Student: Which surface of the target, a PaaI family thioesterase from Nitratireductor sp., does this minibinder cover?

Target: MKNSLEGAAFKIPDTPMRRWLQFDATEQPDVFRMTFDDRHIGNPFIRALHGGVVGSMVEMSAEMLVRSLAQPGQSVELVSSAIDYIRVTKDVDLFARPALVRQGRRLVFAEVWCWQDSEELPVARGNCTIRIF

Starting binder: MQTFPKRAVLRVLRFAPPSRQRKARKAVDAMGKDRFTLDEALELMREFEVDLTDQEILEFLEELSQ

This is the structural model for those sequences.
């Protein structure tokens, strides 16, 4: 997410999902953060996050990476995603780092790692296929 | 009548309990439809116990359909 973010102020779209997740950029240009709120809890016994929260963090983070690669006027569309849940999540902030795996002419393949306590102890990993058109 | 693409419905269905998500995907696939009305989507969300209000579901479906 380097050159597109440097050219002009990068803005995450102000959408219902962004507001609900409390999804924002961090000081690191390739790291995104969900600020925890009780609404994000899916399992109240262990206070683990909804799978939808983790899935949306993966997908939205990948979409932001691909939007940073797209040219003005191009659209970005998530084609598919696959998410592996690695560790039980907790009732704290969630971080995600998307990375480019391969960029073709119209398809981008991104990988996303999610963590809470430490990036060395990820809670989830996802792969996204995203179309630029 | 407002309709939503299958991919948007599937993304919102991830807010179902983990034990329901495979069944939810299978049910959506079995309907053989590429687009769903709001009533159809809300019925699926209720059947699979999606933990969102109807207003949140509508807003997310609208966003994800763009």
């Amino acid at each position: 997410m380097k050159n597109s973010l440097e050219g002009a102020a990068f803005k995450i779209p102000d959408t219902p999902m962004r507001r609900w997740l409390q999804f924002d950029a961090t000081e690191q240009p390739d790291v995104f953060r969900m600020t925890f709120d009780d609404r994000h809890i899916g399992n109240p016994f262990i206070r683990a996050l909804h799978g939808g929260v983790v899935g949306s963090m993966v997908e939205m983070s990948a979409e932001m990476l691909v939007r940073s690669l797209a040219q003005p006027g191009q659209s970005v569309e998530l084609v598919s995603s696959a998410i592996d849940y690695i560790r039980v999540t907790k009732d704290v902030d969630l971080f995600a780092r998307p990375a480019l795996v391969r960029q073709g002419r119209r398809l981008v393949f991104a990988e996303v790692w999610c963590w809470q306590d430490s990036e060395e102890l990820p809670v989830a990993r996802g792969n996204c296929t995203i179309r630029i058109f | 009548m407002q309709t939503f693409p299958k991919r948007a419905v599937l993304r919102v269905l991830r807010f179902a309990p983990p034990s329901r998500q495979r069944k939810a995907r299978k049910a959506v696939d079995a309907m053989g439809k590429d687009r769903f009305t709001l009533d159809e989507a809300l019925e699926l969300m209720r059947e699979f116990e999606v933990d969102l209000t109807d207003q949140e579901i509508l807003e997310f479906l609208e966003e994800l359909s763009q």

Tutor: It covers a hydrophobic patch (Pro16, Met17, Trp20), a glycine-rich stretch after His50, and nearby acidic and strand residues. Every structure and binding effect discussed here is computed, not measured.

Student: I'll name binder residues first, then their target partners. Step one is p.Arg11Glu/p.Glu56Arg/p.Glu59Lys/p.Phe60Ile. Arg11 salt-bridges Glu59 and Glu63; the others touch the patch. What happens?

Tutor: Predicted binding is greatly reduced, with no reliable pose. Glu11 may repel the target's acids, though any of these replacements could contribute.

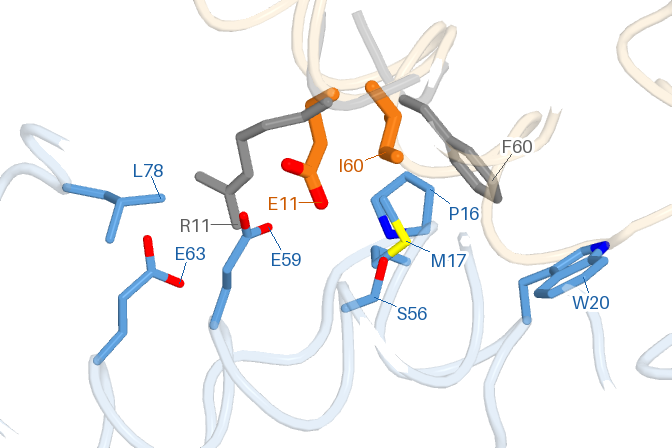
Replacements p.Arg11Glu/p.Phe60Ile are overlaid near target Glu59 and Trp20, with old side chains gray, new ones orange and target residues blue. These views use one predicted model apiece and draw its polar contacts as dashes; only those that persist from model to model count as bonds in the text.

Student: And p.Arg11Tyr/p.Phe15Tyr/p.Asp51Asn/p.Glu63Leu? Arg11 pairs with acids, Phe15 nestles among Trp20, His50, Gly52 and Val53, Asp51 hydrogen-bonds to His50, and Glu63 to Thr15 and Met17.

Tutor: Predicted binding is sharply reduced. The placement is uncertain; lost polar partnerships may matter.

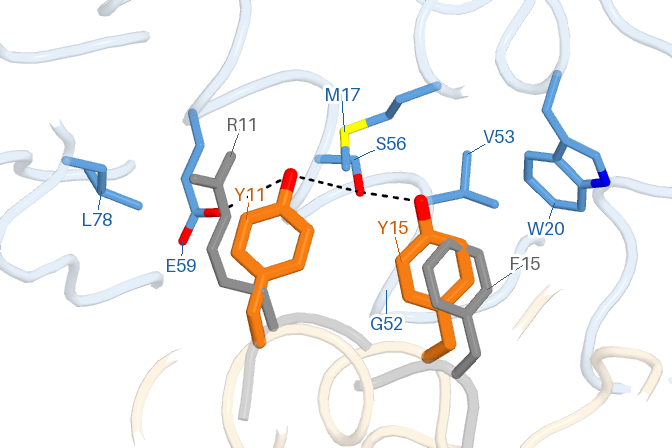
Replacements p.Arg11Tyr/p.Phe15Tyr near target Trp20 and Glu59.

Student: What about p.Arg7Lys/p.Phe15Leu/p.Leu52Lys/p.Glu56Asp? Arg7 pairs with Glu77; the rest touch Trp20.

Tutor: It leaves predicted binding much reduced, without a dependable pose. Packing around target Trp20 plausibly suffers.

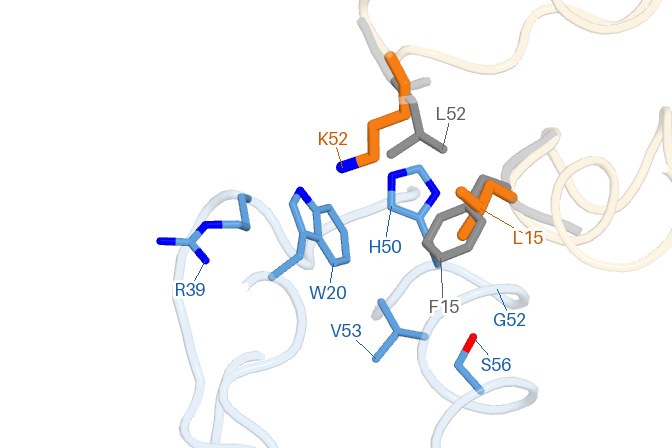
Replacements p.Phe15Leu/p.Leu52Lys overlaid near target Trp20 and His50.

Student: Next, p.Arg11Val/p.Phe60Tyr changes the salt-bridging arginine and a ring on the patch.

Tutor: Again predicted binding is greatly reduced, and the pose unclear. Losing the charge or burying a hydroxyl could be responsible.

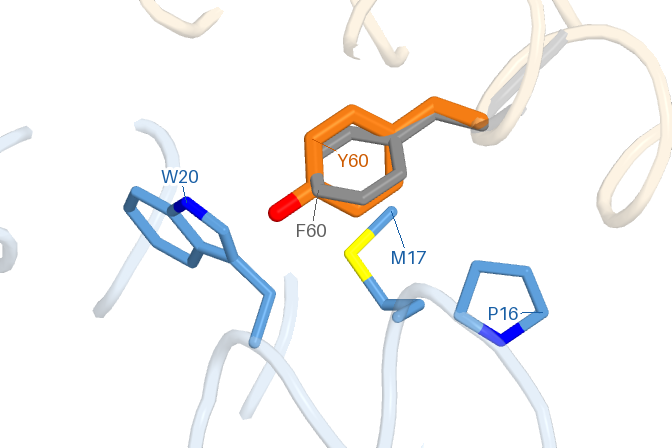
Replacement p.Phe60Tyr overlaid near target Pro16, Met17 and Trp20.

Student: And p.Ala16Val/p.Leu64Phe? Ala16 has no steady partner; Leu64 touches Met17.

Tutor: Predicted binding is improved, and both carry forward. Val16 grazes target His50, while Phe64 and now Phe15 rest against target Met17. Aromatic rings may enclose that flexible side chain better, although neither replacement is isolated.

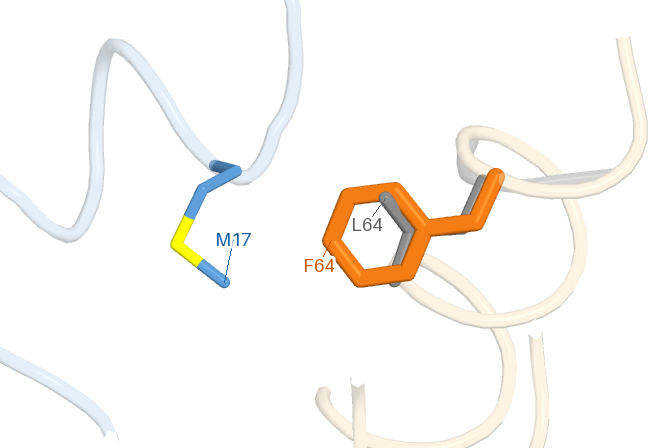
Replacement p.Leu64Phe beside target Met17.

Student: From there, p.Arg14Leu/p.Leu52Gln/p.Glu59Ile/p.Phe64Arg? Arg14 bonds to Gly52, Glu59 and Ser81; the others cover the patch.

Tutor: Predicted binding is heavily reduced. Leu14 keeps the backbone bond to target Gly52 but loses the salt bridge. Gln52 leaves target Trp20, and Arg64 trades target Met17 for Ser56 and Glu59. The new polar contacts apparently cannot compensate.

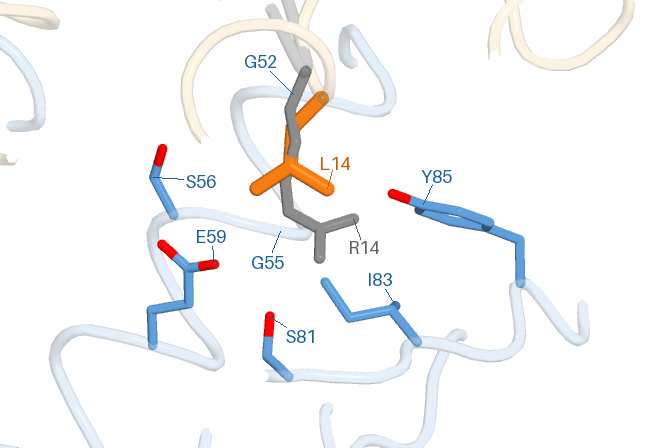
Replacement p.Arg14Leu near target Gly52, Glu59 and Ile83.

Student: What of p.Pro18Gln/p.Gln21Met/p.Lys23Arg/p.Asp51Gly? Pro18 grazes Tyr85, Gln21 hydrogen-bonds to it, Lys23 lacks a partner, and Asp51 touches His50.

Tutor: With predicted binding improved, this becomes the best design so far. Gln18 and Met21 pack against target Tyr85, Met21 also against target Gly51, and binder Phe15 and Val16 gain backbone hydrogen bonds to target His50. Tiny binder Gly51 may let their loop settle closer.

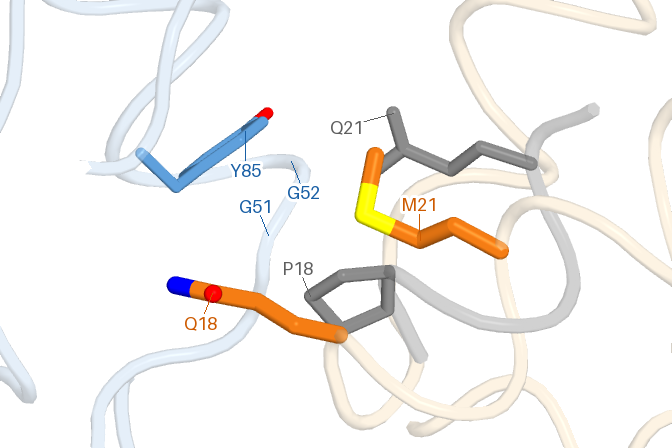
Replacements p.Pro18Gln/p.Gln21Met near target Gly51 and Tyr85.

Student: Then p.Pro17Tyr/p.Met21Ser/p.Glu59Met/p.Phe60Met? Pro17 touches Gly42 and Asn43, Met21 touches Gly51 and Tyr85, and the others the patch.

Tutor: Predicted binding is greatly reduced. Ser21 loses contact, Tyr17 leaves target Gly42, and Met60 leaves target Pro16. These losses probably outweigh binder Met59's broader reach across the patch.

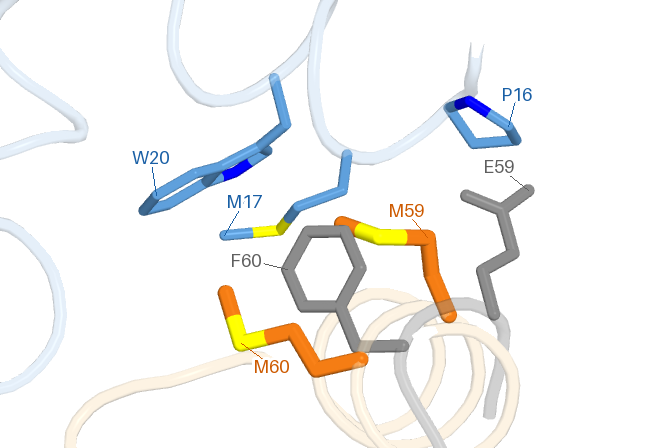
Replacements p.Glu59Met/p.Phe60Met near target Pro16, Met17 and Trp20.

Student: And p.Val16Ala/p.Gln18Asn/p.Met21Pro/p.Gly51Asp? Val16's backbone bonds to His50 and Gly51, Gln18 and Met21 touch Tyr85, and binder Gly51 skims His50.

Tutor: Here predicted binding is reduced. Asp51 hydrogen-bonds to target His50, but the backbone bonds at binder position 16 and the packing against target Tyr85 disappear. Proline may also distort the binder's second helix.

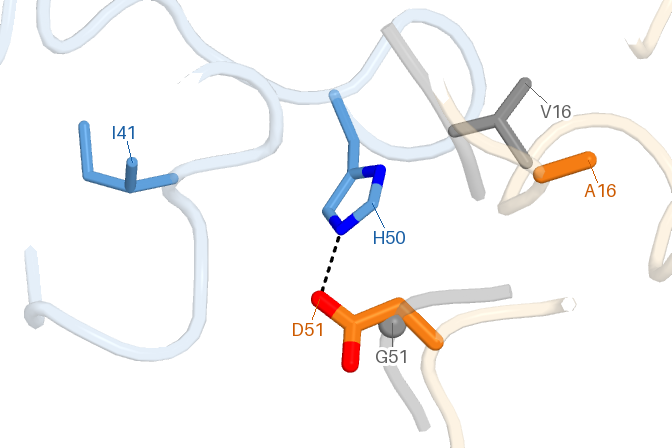
Replacements p.Val16Ala/p.Gly51Asp near target Ile41 and His50.

Student: How about p.Arg14Gln/p.Leu52Met/p.Glu56Asp? Arg14 contacts Gly52, Gly55 and Glu59; the others, Trp20.

Tutor: Predicted binding is strongly reduced. Gln14 lacks the salt bridge, Asp56 hardly reaches target Trp20, and binder Phe15 and Val16 lose their backbone bonds. Arginine may help position that loop.

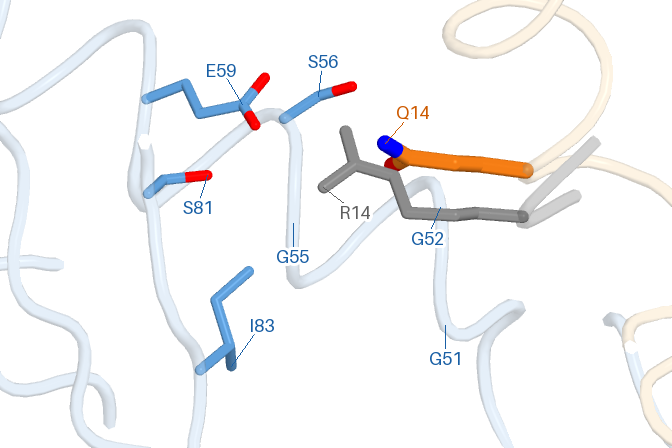
Replacement p.Arg14Gln near target Gly52, Gly55 and Glu59.

Student: And p.Met1Glu/p.Asp39Glu/p.Met45Ala, where none has a steady partner?

Tutor: Predicted binding is essentially unchanged, presumably because the new residues also stay off the target. They are not kept.

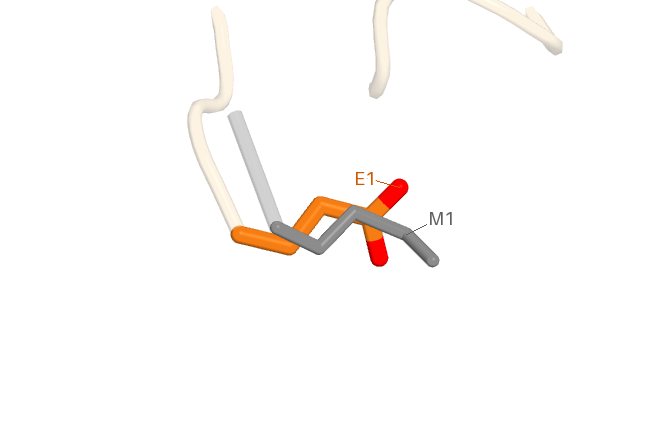
Replacement p.Met1Glu, with no target residue nearby.

Student: Next is p.Arg14Leu/p.Glu59Met/p.Phe60Lys/p.Glu63Leu. Arg14 pairs with target Glu59; the rest line the patch.

Tutor: Predicted binding is greatly reduced, and no trustworthy pose emerges. Removing polar anchors while putting lysine on a hydrophobic surface is probably costly.

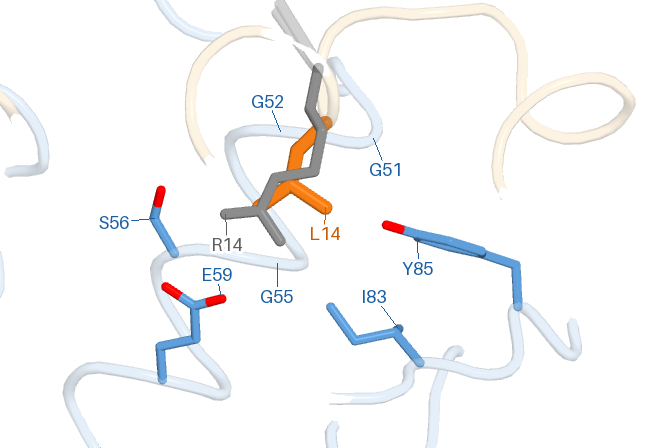
Replacement p.Arg14Leu near target Gly55 and Glu59.

Student: What about p.Phe15Val/p.Gln18Asp/p.Leu52Phe/p.Phe60Leu? Gln18 touches Tyr85; the others surround Trp20.

Tutor: This step leaves predicted binding much reduced and the placement unresolved. Val15 and Leu60 may underfill the space the binder's rings occupied.

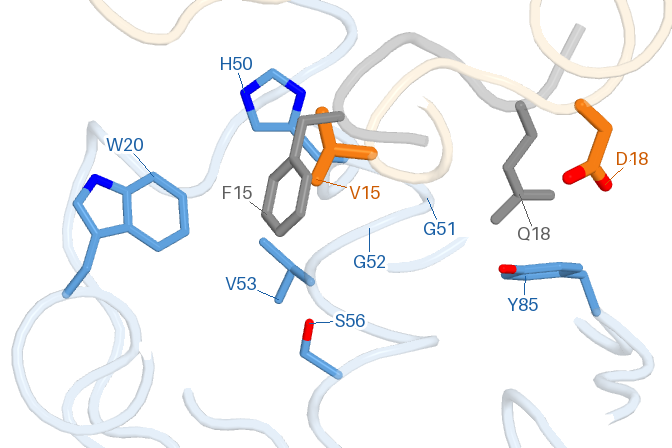
Replacements p.Phe15Val/p.Gln18Asp overlaid near target Trp20 and Tyr85.

Student: And p.Arg11Glu/p.Phe15Asp/p.Gly51Glu/p.Leu52Met? Arg11 pairs with Glu59, Phe15 and Leu52 touch Trp20, and Gly51 skims His50.

Tutor: Predicted binding is severely reduced. The contacts are uncertain, but burying aspartate and facing acid toward acid are both likely penalties.

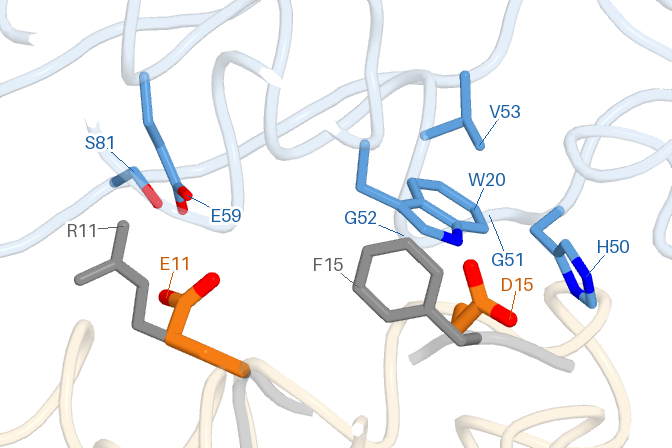
Replacements p.Arg11Glu/p.Phe15Asp overlaid near target Val53 and Glu59.

Student: Then p.Met1Glu/p.Ala24Ile/p.Glu56Asp? Only Glu56 has a steady partner, packing against and hydrogen-bonding to Trp20.

Tutor: Predicted binding is improved, so all three join the best design so far. Asp56 keeps just the hydrogen bond, and Glu1 and Ile24 stay off the target. The contacts don't explain the gain.

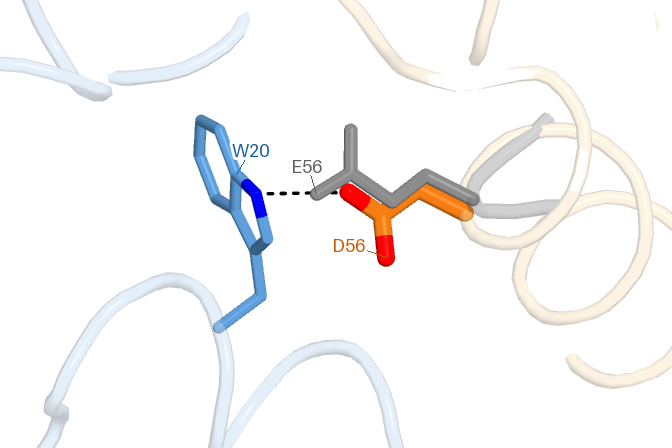
Replacement p.Glu56Asp beside target Trp20.

Student: How about p.Phe15Leu/p.Pro17Phe? Phe15 spans from the patch to His50; Pro17 touches Gly42 and Asn43.

Tutor: Predicted binding is greatly reduced. The binder shifts, Leu15 misses target Met17 and Trp20, and Phe17 finds no steady partner. Leucine may be too small, or the loop may need proline's rigidity.

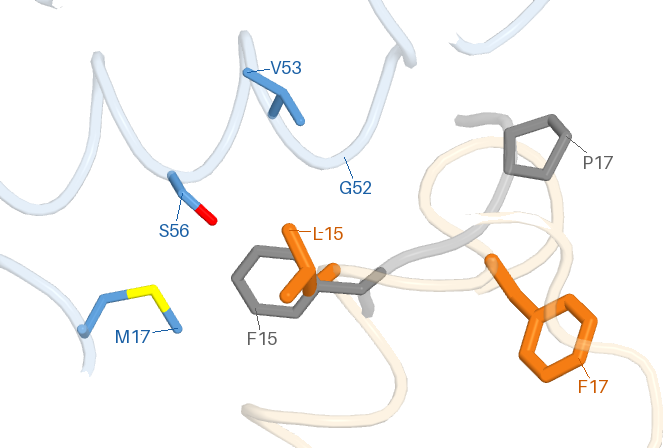
Replacements p.Phe15Leu/p.Pro17Phe near target Met17 and Val53, with the old binder overlaid.

Student: And p.Phe15His/p.Glu63Ala? Phe15 fills that same niche; Glu63 hydrogen-bonds to Thr15 and Met17's backbone.

Tutor: Predicted binding is sharply reduced, with no settled pose. Histidine may be too polar, and alanine cannot supply those hydrogen bonds.

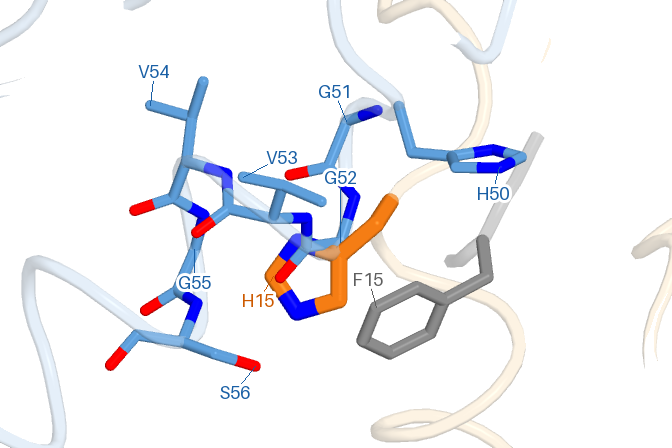
Replacement p.Phe15His overlaid near target His50, Gly52 and Val53.

Student: What of p.Phe15Trp/p.Phe60Ile/p.Glu63Arg? All three old residues touch Met17.

Tutor: They leave predicted binding greatly reduced and the pose doubtful. Tryptophan may crowd the niche, and arginine cannot accept hydrogen bonds as glutamate does.

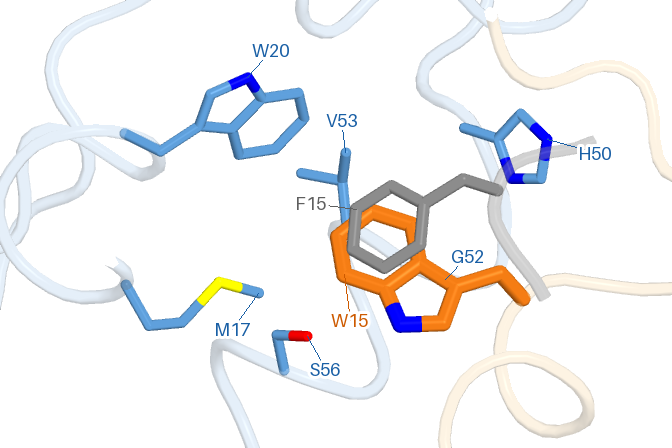
Replacement p.Phe15Trp near target Met17, Trp20 and His50.

Student: And p.Gln2Glu/p.Pro17Phe/p.Gln18Gly/p.Ser19Ala? Pro17 touches Gly42 and Asn43, Gln18 touches Tyr85, and the others lack partners.

Tutor: Predicted binding is much reduced. Phe17, Gly18 and Ala19 only brush the target, and binder Arg14 loses its backbone bond. Despite added salt bridges from binder Arg7 and Arg11, removing proline and introducing glycine may loosen this region.

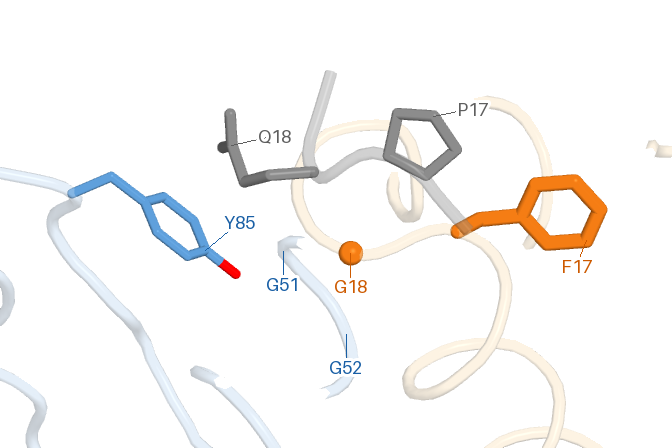
Replacements p.Pro17Phe/p.Gln18Gly near target Gly51 and Tyr85, with the old binder overlaid.

Student: Which design is best overall?

Tutor: The one combining p.Ala16Val/p.Leu64Phe, p.Pro18Gln/p.Gln21Met/p.Lys23Arg/p.Asp51Gly and p.Met1Glu/p.Ala24Ile/p.Glu56Asp. Its predicted binding is greatly improved over the start, with a confidently modelled interface.

Final binder: EQTFPKRAVLRVLRFVPQSRMRRIRKAVDAMGKDRFTLDEALELMREFEVGLTDQDILEFLEEFSQ

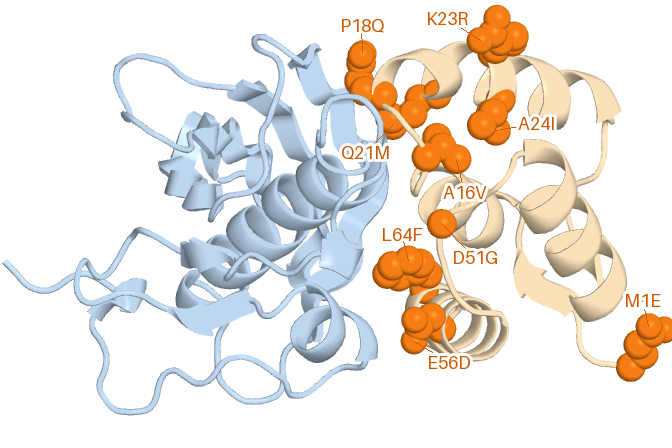
The final complex, with the target pale blue, the binder pale orange and changed side chains as orange spheres.

Student: So what does this target want?

Tutor: The predictions favor hydrophobic cover for its Pro16, Met17 and Trp20, supplied by binder Phe15, Leu52, Phe60 and Phe64 and edged by hydrogen bonds from binder Asp56 and Glu63. They favor binder Arg11 and Arg14 facing target Glu59, a loop with binder Val16 and Pro17 lying close to target His50, and binder Gln18 and Met21 against target Tyr85.

They disfavor designs that replace binder Phe15, Phe60 or Pro17, remove those arginines' charge, or put charges in place of the hydrophobic cover. Because the replacements come in groups, each position's individual role remains an inference.